The target is a nicotinamidase-related amidase from Hyphomicrobiales.

Target sequence: MTSNLQASPKTLREMAGAPGWNRPKPGEAAILLIDAQEEYRSGALALGDVTLALEEIARLRQHGGELGLPVFHIRHAGTAGGLFDLDARGGAFCAEAEPVAGETVIDKRLPNAFAGTQLANLLAEKDIRRIVVAGFMTHMCVSSTVRAALDLGFASAVVASACATRSLPTHDGGVVFSADVHRAALAALADRFADVLPGAAAV

Starting antibody Fv, with heavy (HC) and light (LC) chains each numbered sequentially: VH: QVQLVQSGAEVKKPGSSVKVSCKASGYGSTKSEINWVRQAPGQGLEWMGWIIIAVGLKYYNPKFKGRVTITADKSTSTAYMELSSLRSEDTAVYYCARYDRRYTGFYWGQGTTVTVSS VL: DIVMTQSPDSLAVSLGERATINCRSSQSLDTSDGIIYFEWYQQKPGQPPKLLIYKASNRYSGVPDRFSGSGSGTDFTLTISSLQAEDVAVYYCFHSTANPRTFGGGTKVEIK

Here is the predicted structure of the unmutated complex.
Amino acid sequence: MTSNLQASPKTLREMAGAPGWNRPKPGEAAILLIDAQEEYRSGALALGDVTLALEEIARLRQHGGELGLPVFHIRHAGTAGGLFDLDARGGAFCAEAEPVAGETVIDKRLPNAFAGTQLANLLAEKDIRRIVVAGFMTHMCVSSTVRAALDLGFASAVVASACATRSLPTHDGGVVFSADVHRAALAALADRFADVLPGAAAV
Amino acid sequence: QVQLVQSGAEVKKPGSSVKVSCKASGYGSTKSEINWVRQAPGQGLEWMGWIIIAVGLKYYNPKFKGRVTITADKSTSTAYMELSSLRSEDTAVYYCARYDRRYTGFYWGQGTTVTVSS
Amino acid sequence: DIVMTQSPDSLAVSLGERATINCRSSQSLDTSDGIIYFEWYQQKPGQPPKLLIYKASNRYSGVPDRFSGSGSGTDFTLTISSLQAEDVAVYYCFHSTANPRTFGGGTKVEIK
């Protein structure tokens, strides 16, 4: 309905004079692909924008390879018979996110990819302090991971068009549609936690 | 068990191009990471690059960038390697090899002999 | 580039004797997740390479018990505990830890 107030609001990062994202050199950053699994494409949690996001994930991998960025595949491991069951179709990687030889796969059971995993240790072993994040869902595992990354001393970028999410119910019986959930989640991250980049080419 | 079947032997003149195919079959064949490796007569193995068939994501060994083009056709689960401006030093057996994440290892095609001679 | 240096270049071993092949990488191949992207391949004349050992020490399915791999970091070893006639081949080490991926120069094993 109405736009923002008089002028575009400033983020906390802008108020603090934070520099924008600059292109990482080899060894400075890694790509994190979060939960790019069939549950979000052909499974029970199919996302409306998932195909476009997966196509951008493929572009991000190509671009990141040209920049020498390692790729970490985060896979959500659900309970047997449930969502993200690794022995079922829903748990399988989408083709756009199929790991190649030498790329690390990390199974997680919580939204935060650092929680209970070796992710922080593996990044530290390579002296990586910057992460480029893509995947699903924007408001959930992407958001949780990026927020935890700040606390762990990482600088994060989120590739907006390589993420997607779904509509959510509100406490008062309404709906926040997926486009608004996505934008709001990214805006919240951009305030303090990450640079939000429009697409893979901006990395 | 995934099988890799390569196109047949080729005899080419210097300055021409060759395109070798590698068809992957079996479960998950369209998701295949296909590597290209060559071996000149009496010499060792030399890695050229890889491609993921389903999405066309690829990486070239910088040594070959500019002369090699690696492509794929996901509808047939086939990877291709094209080498241009052929020289006699390009005479080799060209292999494709498929990565299997379960074993973190590679399965090899039968090889394609390319002979470059006047 | 990670350089893979094999030694020896060739090896003649009597039937039933032990053959030992070494491979050194120019950089550590260790990872904190315990996965070592290092393999041994066997290539017989006129044939494609075949996977023998993956993750530095794991024998691939169908590979005889006389083949074993060991090592970590920069130093890796393939051992054939009792050489058989069918083991005459060239053996290659290989890493896929980083791009470009590289092979060792090969070790030709022959019967003395």

All structures and binding changes described here are computed predictions, not experimental observations.

The first mutant, HC K31R/LC Y37D, has greatly reduced predicted binding relative to the starting design. Originally, HC K31 in CDR-H1 forms a salt bridge with target E98, hydrogen-bonds to the target F93 backbone and rests against target A95. LC Y37 in CDR-L1 lies on target G102. The mutant cannot be placed reliably on the target, and neither mutation can be singled out. The starting design remains the current lead.

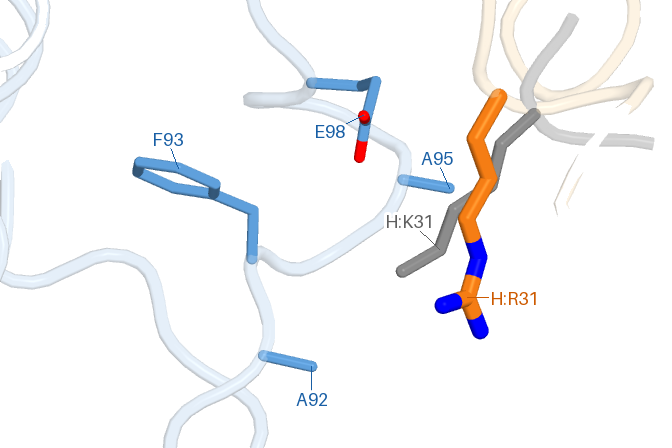
HC K31R overlaid on the earlier pose, with the old side chain gray, the new one orange and target A92, F93, A95 and E98 blue. Dashes in these pictures mark polar contacts in a single prediction; some don't hold up in repeat predictions, and the text doesn't count them.

With HC L57E/LC D33I, predicted binding is sharply reduced. HC L57 in CDR-H2 leans on the helical target residues R61 and Q62, while LC D33 in CDR-L1 meets target L122. Glutamate could in principle pair with the arginine, and isoleucine could suit the leucine, but no dependable bound structure emerges. Either mutation may be responsible.

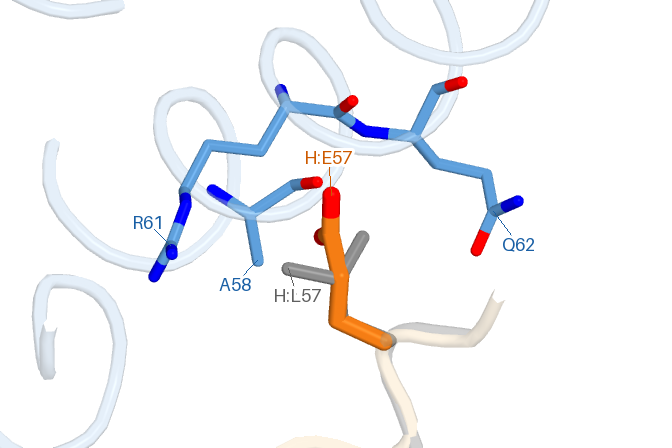
HC L57E overlaid on the earlier pose, beside target A58, R61 and Q62.

HC R101Y, in CDR-H3, leaves predicted binding greatly reduced. The arginine lies against target F93 and P99 and forms a salt bridge with target E98, although it also sits near the positive target R75. Tyrosine would relieve that repulsion but cannot keep the salt bridge, and the mutant's placement is uncertain. The pairing with E98 probably matters more than the nearby like charge.

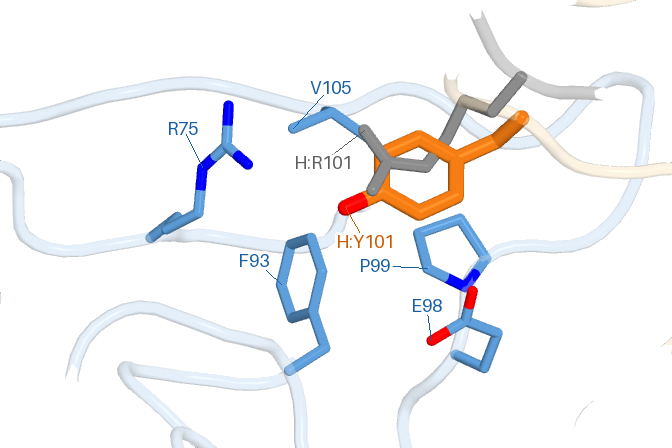
HC R101Y with target R75, F93, E98, P99 and V105.

Predicted binding is strongly reduced for HC E33Y. This CDR-H1 glutamate touches target V100 and hydrogen-bonds to the backbone of target A101. There is no trustworthy arrangement for the mutant, but a plausible reading is that a bulky ring fits poorly where a carboxylate accepts a backbone hydrogen bond.

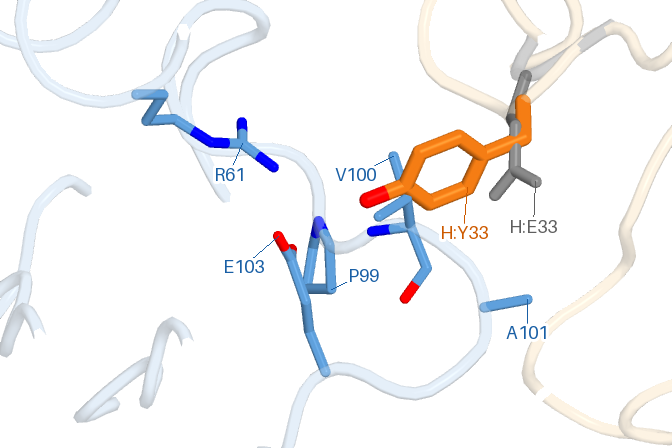
HC E33Y overlaid on the earlier pose, near target P99, V100 and A101.

HC K31R on its own improves predicted binding. Arginine keeps the lysine's links to the target: the E98 salt bridge, the F93 backbone hydrogen bond and the packing against A95. Elsewhere, LC Y37 gains contact with target A101, HC R101 is no longer close to target R75, and HC I52 and HC Y99 ease away from target V100. The broad guanidinium group may serve its two polar partners better than lysine's single amine. This result also points to LC Y37D as the likely liability in the first mutant. HC K31R is carried forward in the current lead.

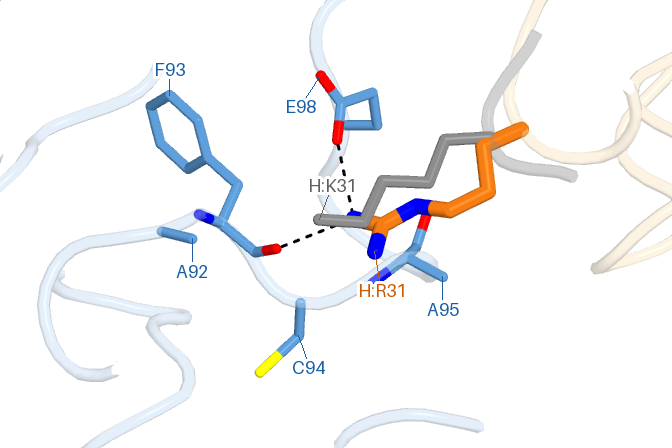
HC K31R with target A92, F93, C94, A95 and E98.

LC T97G leaves predicted binding essentially unchanged. This CDR-L3 position only grazes target G102, as either threonine or glycine, so its side chain seems to contribute little. HC I52 regains contact with target V100, but the mutation is not kept.

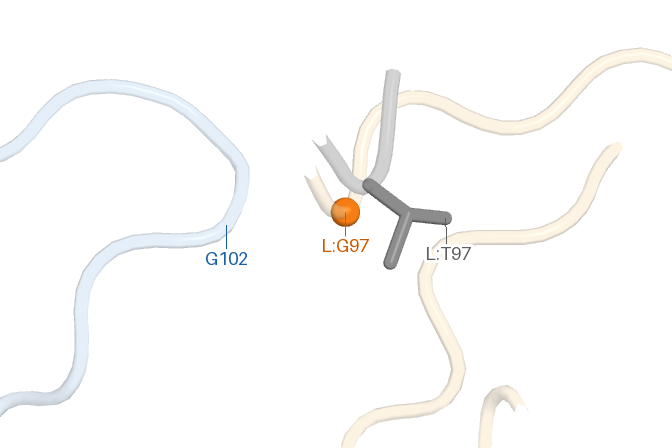
LC T97G beside target G102.

For HC F106D, predicted binding is greatly reduced. This CDR-H3 phenylalanine touches target A101 in the starting design but has no persistent target contact in the current lead, and aspartate makes none either. The changes lie elsewhere: HC R101 loses its salt bridge with target E98, while LC R101 gains a hydrogen bond to the target A101 backbone. The ring may act indirectly, supporting the loop that presents HC R101.

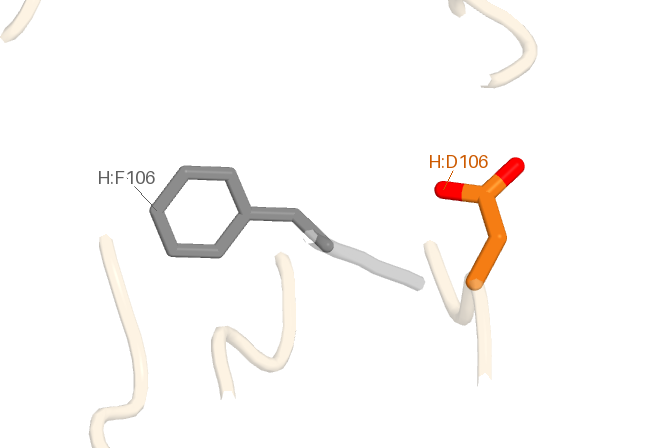
HC F106D, with the earlier binder overlaid on the new pose.

The mutant HC E33R/LC Y37N shows a large reduction in predicted binding. In the current lead, HC E33 rests on target V100, and LC Y37 covers target A101 and G102. One mutation reverses a charge and the other removes a ring, both against the same short target loop. Without a reliable modelled complex, their effects cannot be traced or separated.

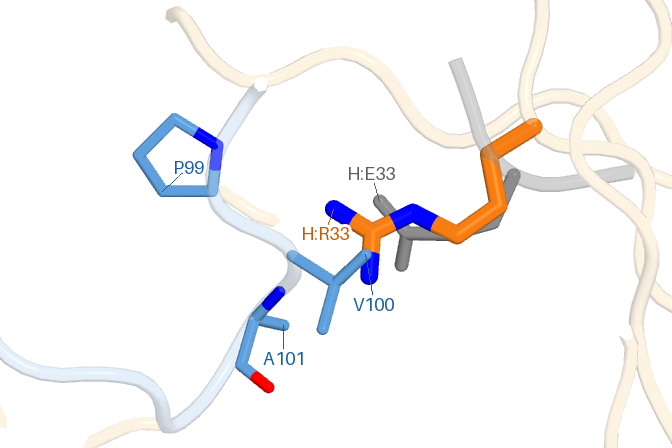
HC E33R overlaid on the earlier pose, with target P99, V100 and A101.

LC Y37R alone sharply reduces predicted binding. The tyrosine's contacts with target A101 and G102 give way to an uncertain binding arrangement. Alanine and glycine leave the backbone exposed, and a flat aromatic ring probably covers such a surface better than a flexible, charged side chain.

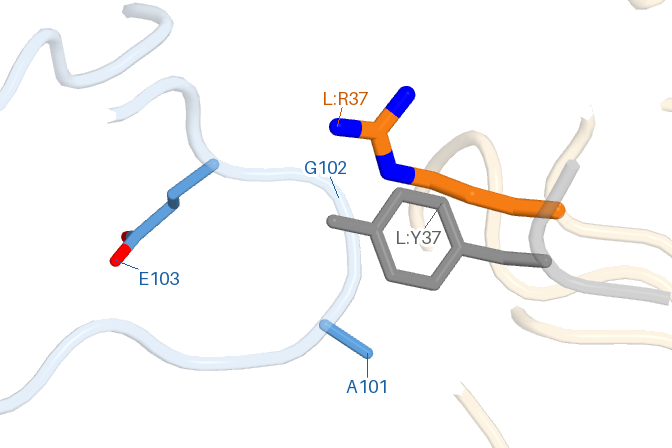
LC Y37R with target A101, G102 and E103.

Predicted binding is much reduced with HC W50F/LC Y37N. HC W50 in CDR-H2 presses against target V100, and phenylalanine offers a smaller surface, while asparagine removes the ring over target A101 and G102. The mutant settles into no convincing pose. Because every substitution of LC Y37 so far accompanies a large loss, this says little about HC W50F itself.

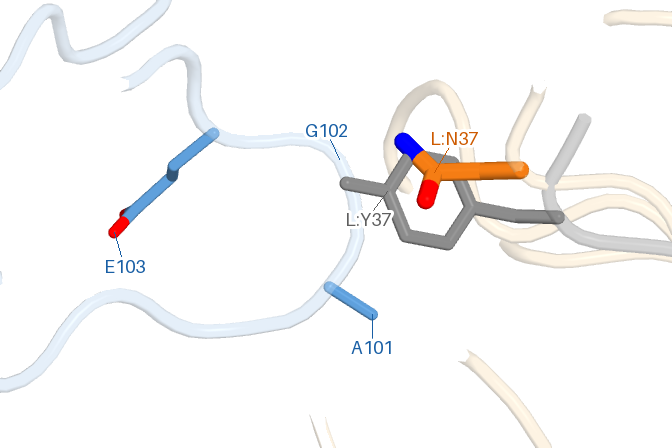
LC Y37N with target A101, G102 and E103.

With HC I52V/LC D30T, predicted binding is improved. HC position 52, in CDR-H2, only brushes target V100 before and after, and LC position 30, in CDR-L1, has no lasting target contact in either form. The one gain is nearby, where LC D33 now rests on target T104. Trimming a side chain or removing a charge may let the loops settle differently, but the contacts do not clearly explain the result. Both mutations join HC K31R in the current lead.

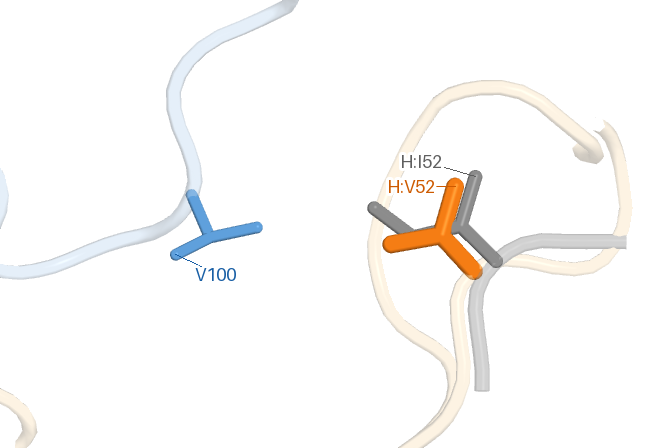
HC I52V beside target V100.

Predicted binding is about the same after LC D33E. Aspartate sits against T104 on a target strand, whereas the longer glutamate only skims target T104 and V105. That particular contact therefore seems dispensable, at least when the charge is preserved. The current lead keeps aspartate.

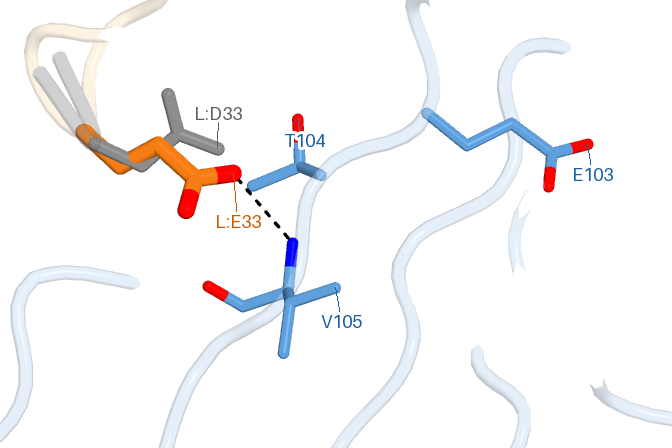
LC D33E with target E103, T104 and V105.

HC R31H/LC Y37K greatly reduces predicted binding. Histidine still touches target A95 but loses the salt bridge to target E98 and the hydrogen bond to target F93. Lysine stays on target G102 and hydrogen-bonds to the backbones of target G102 and E103, yet gives up target A101. LC S32 and LC D33 also lose their hold on target L122 and T104, respectively. The new hydrogen bonds apparently do not repay these losses, though the cost cannot be divided between the mutations.

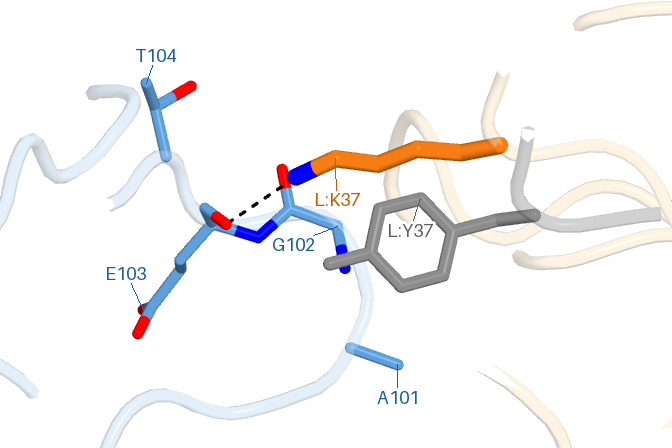
LC Y37K with target A101, G102, E103 and T104.

For HC V52Y/LC D33L, predicted binding is strongly reduced. Unlike valine, tyrosine lies firmly against target A95, E98 and V100 and hydrogen-bonds to the A95 backbone. Leucine trades target T104 for target Q118 and L122, and HC V55 shifts from target A95 to A58. The richer contacts do not explain the loss, although the shifts suggest that added bulk may disturb how the antibody sits. Neither mutation is kept.

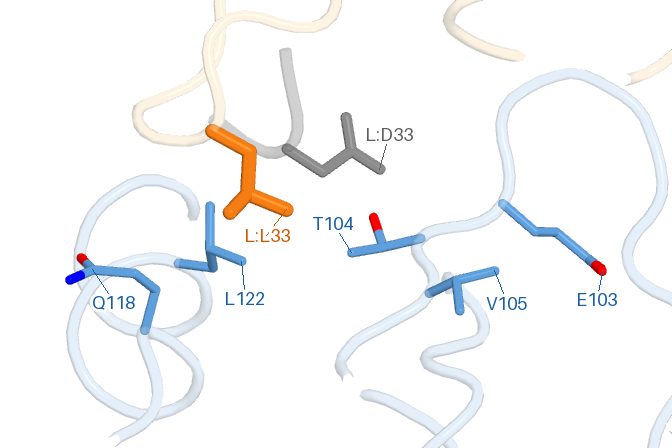
LC D33L with target T104, V105, Q118 and L122.

The best design overall is HC K31R/HC I52V/LC D30T, with a confidently modelled interface and greatly improved predicted binding over the start.

Final sequence: VH: QVQLVQSGAEVKKPGSSVKVSCKASGYGSTRSEINWVRQAPGQGLEWMGWIVIAVGLKYYNPKFKGRVTITADKSTSTAYMELSSLRSEDTAVYYCARYDRRYTGFYWGQGTTVTVSS VL: DIVMTQSPDSLAVSLGERATINCRSSQSLTTSDGIIYFEWYQQKPGQPPKLLIYKASNRYSGVPDRFSGSGSGTDFTLTISSLQAEDVAVYYCFHSTANPRTFGGGTKVEIK

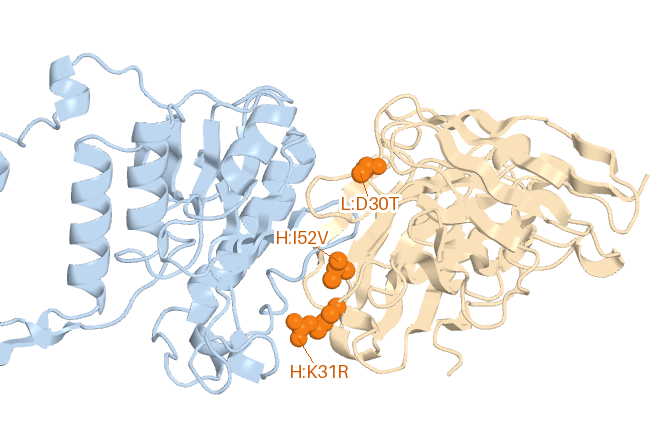
The final complex, with the target pale blue, the binder pale orange and the side chains of HC K31R/HC I52V/LC D30T as orange spheres.

The predictions favor a binder that grips the target loop from F93 to G102. Target E98 is best served by arginines at HC 31 and HC 101, which also hydrogen-bond to the loop backbone. The small, nonpolar stretch from target V100 to G102 is covered by the aromatic HC W50, HC Y99 and LC Y37, with the most direct evidence for LC Y37. HC E33 and LC R101 add hydrogen bonds to the target A101 backbone. At the edge, HC L57 rests on a target helix, and behind the interface phenylalanine is favored over aspartate at HC 106.

Valine at HC 52 and threonine at LC 30 are favored as a pair, while LC T97G and LC D33E are tolerated. The predictions disfavor removing a positive partner of target E98, placing a larger residue at HC 33, or replacing LC Y37 with a charged or small polar side chain. They also caution against adding bulk merely to make more contacts.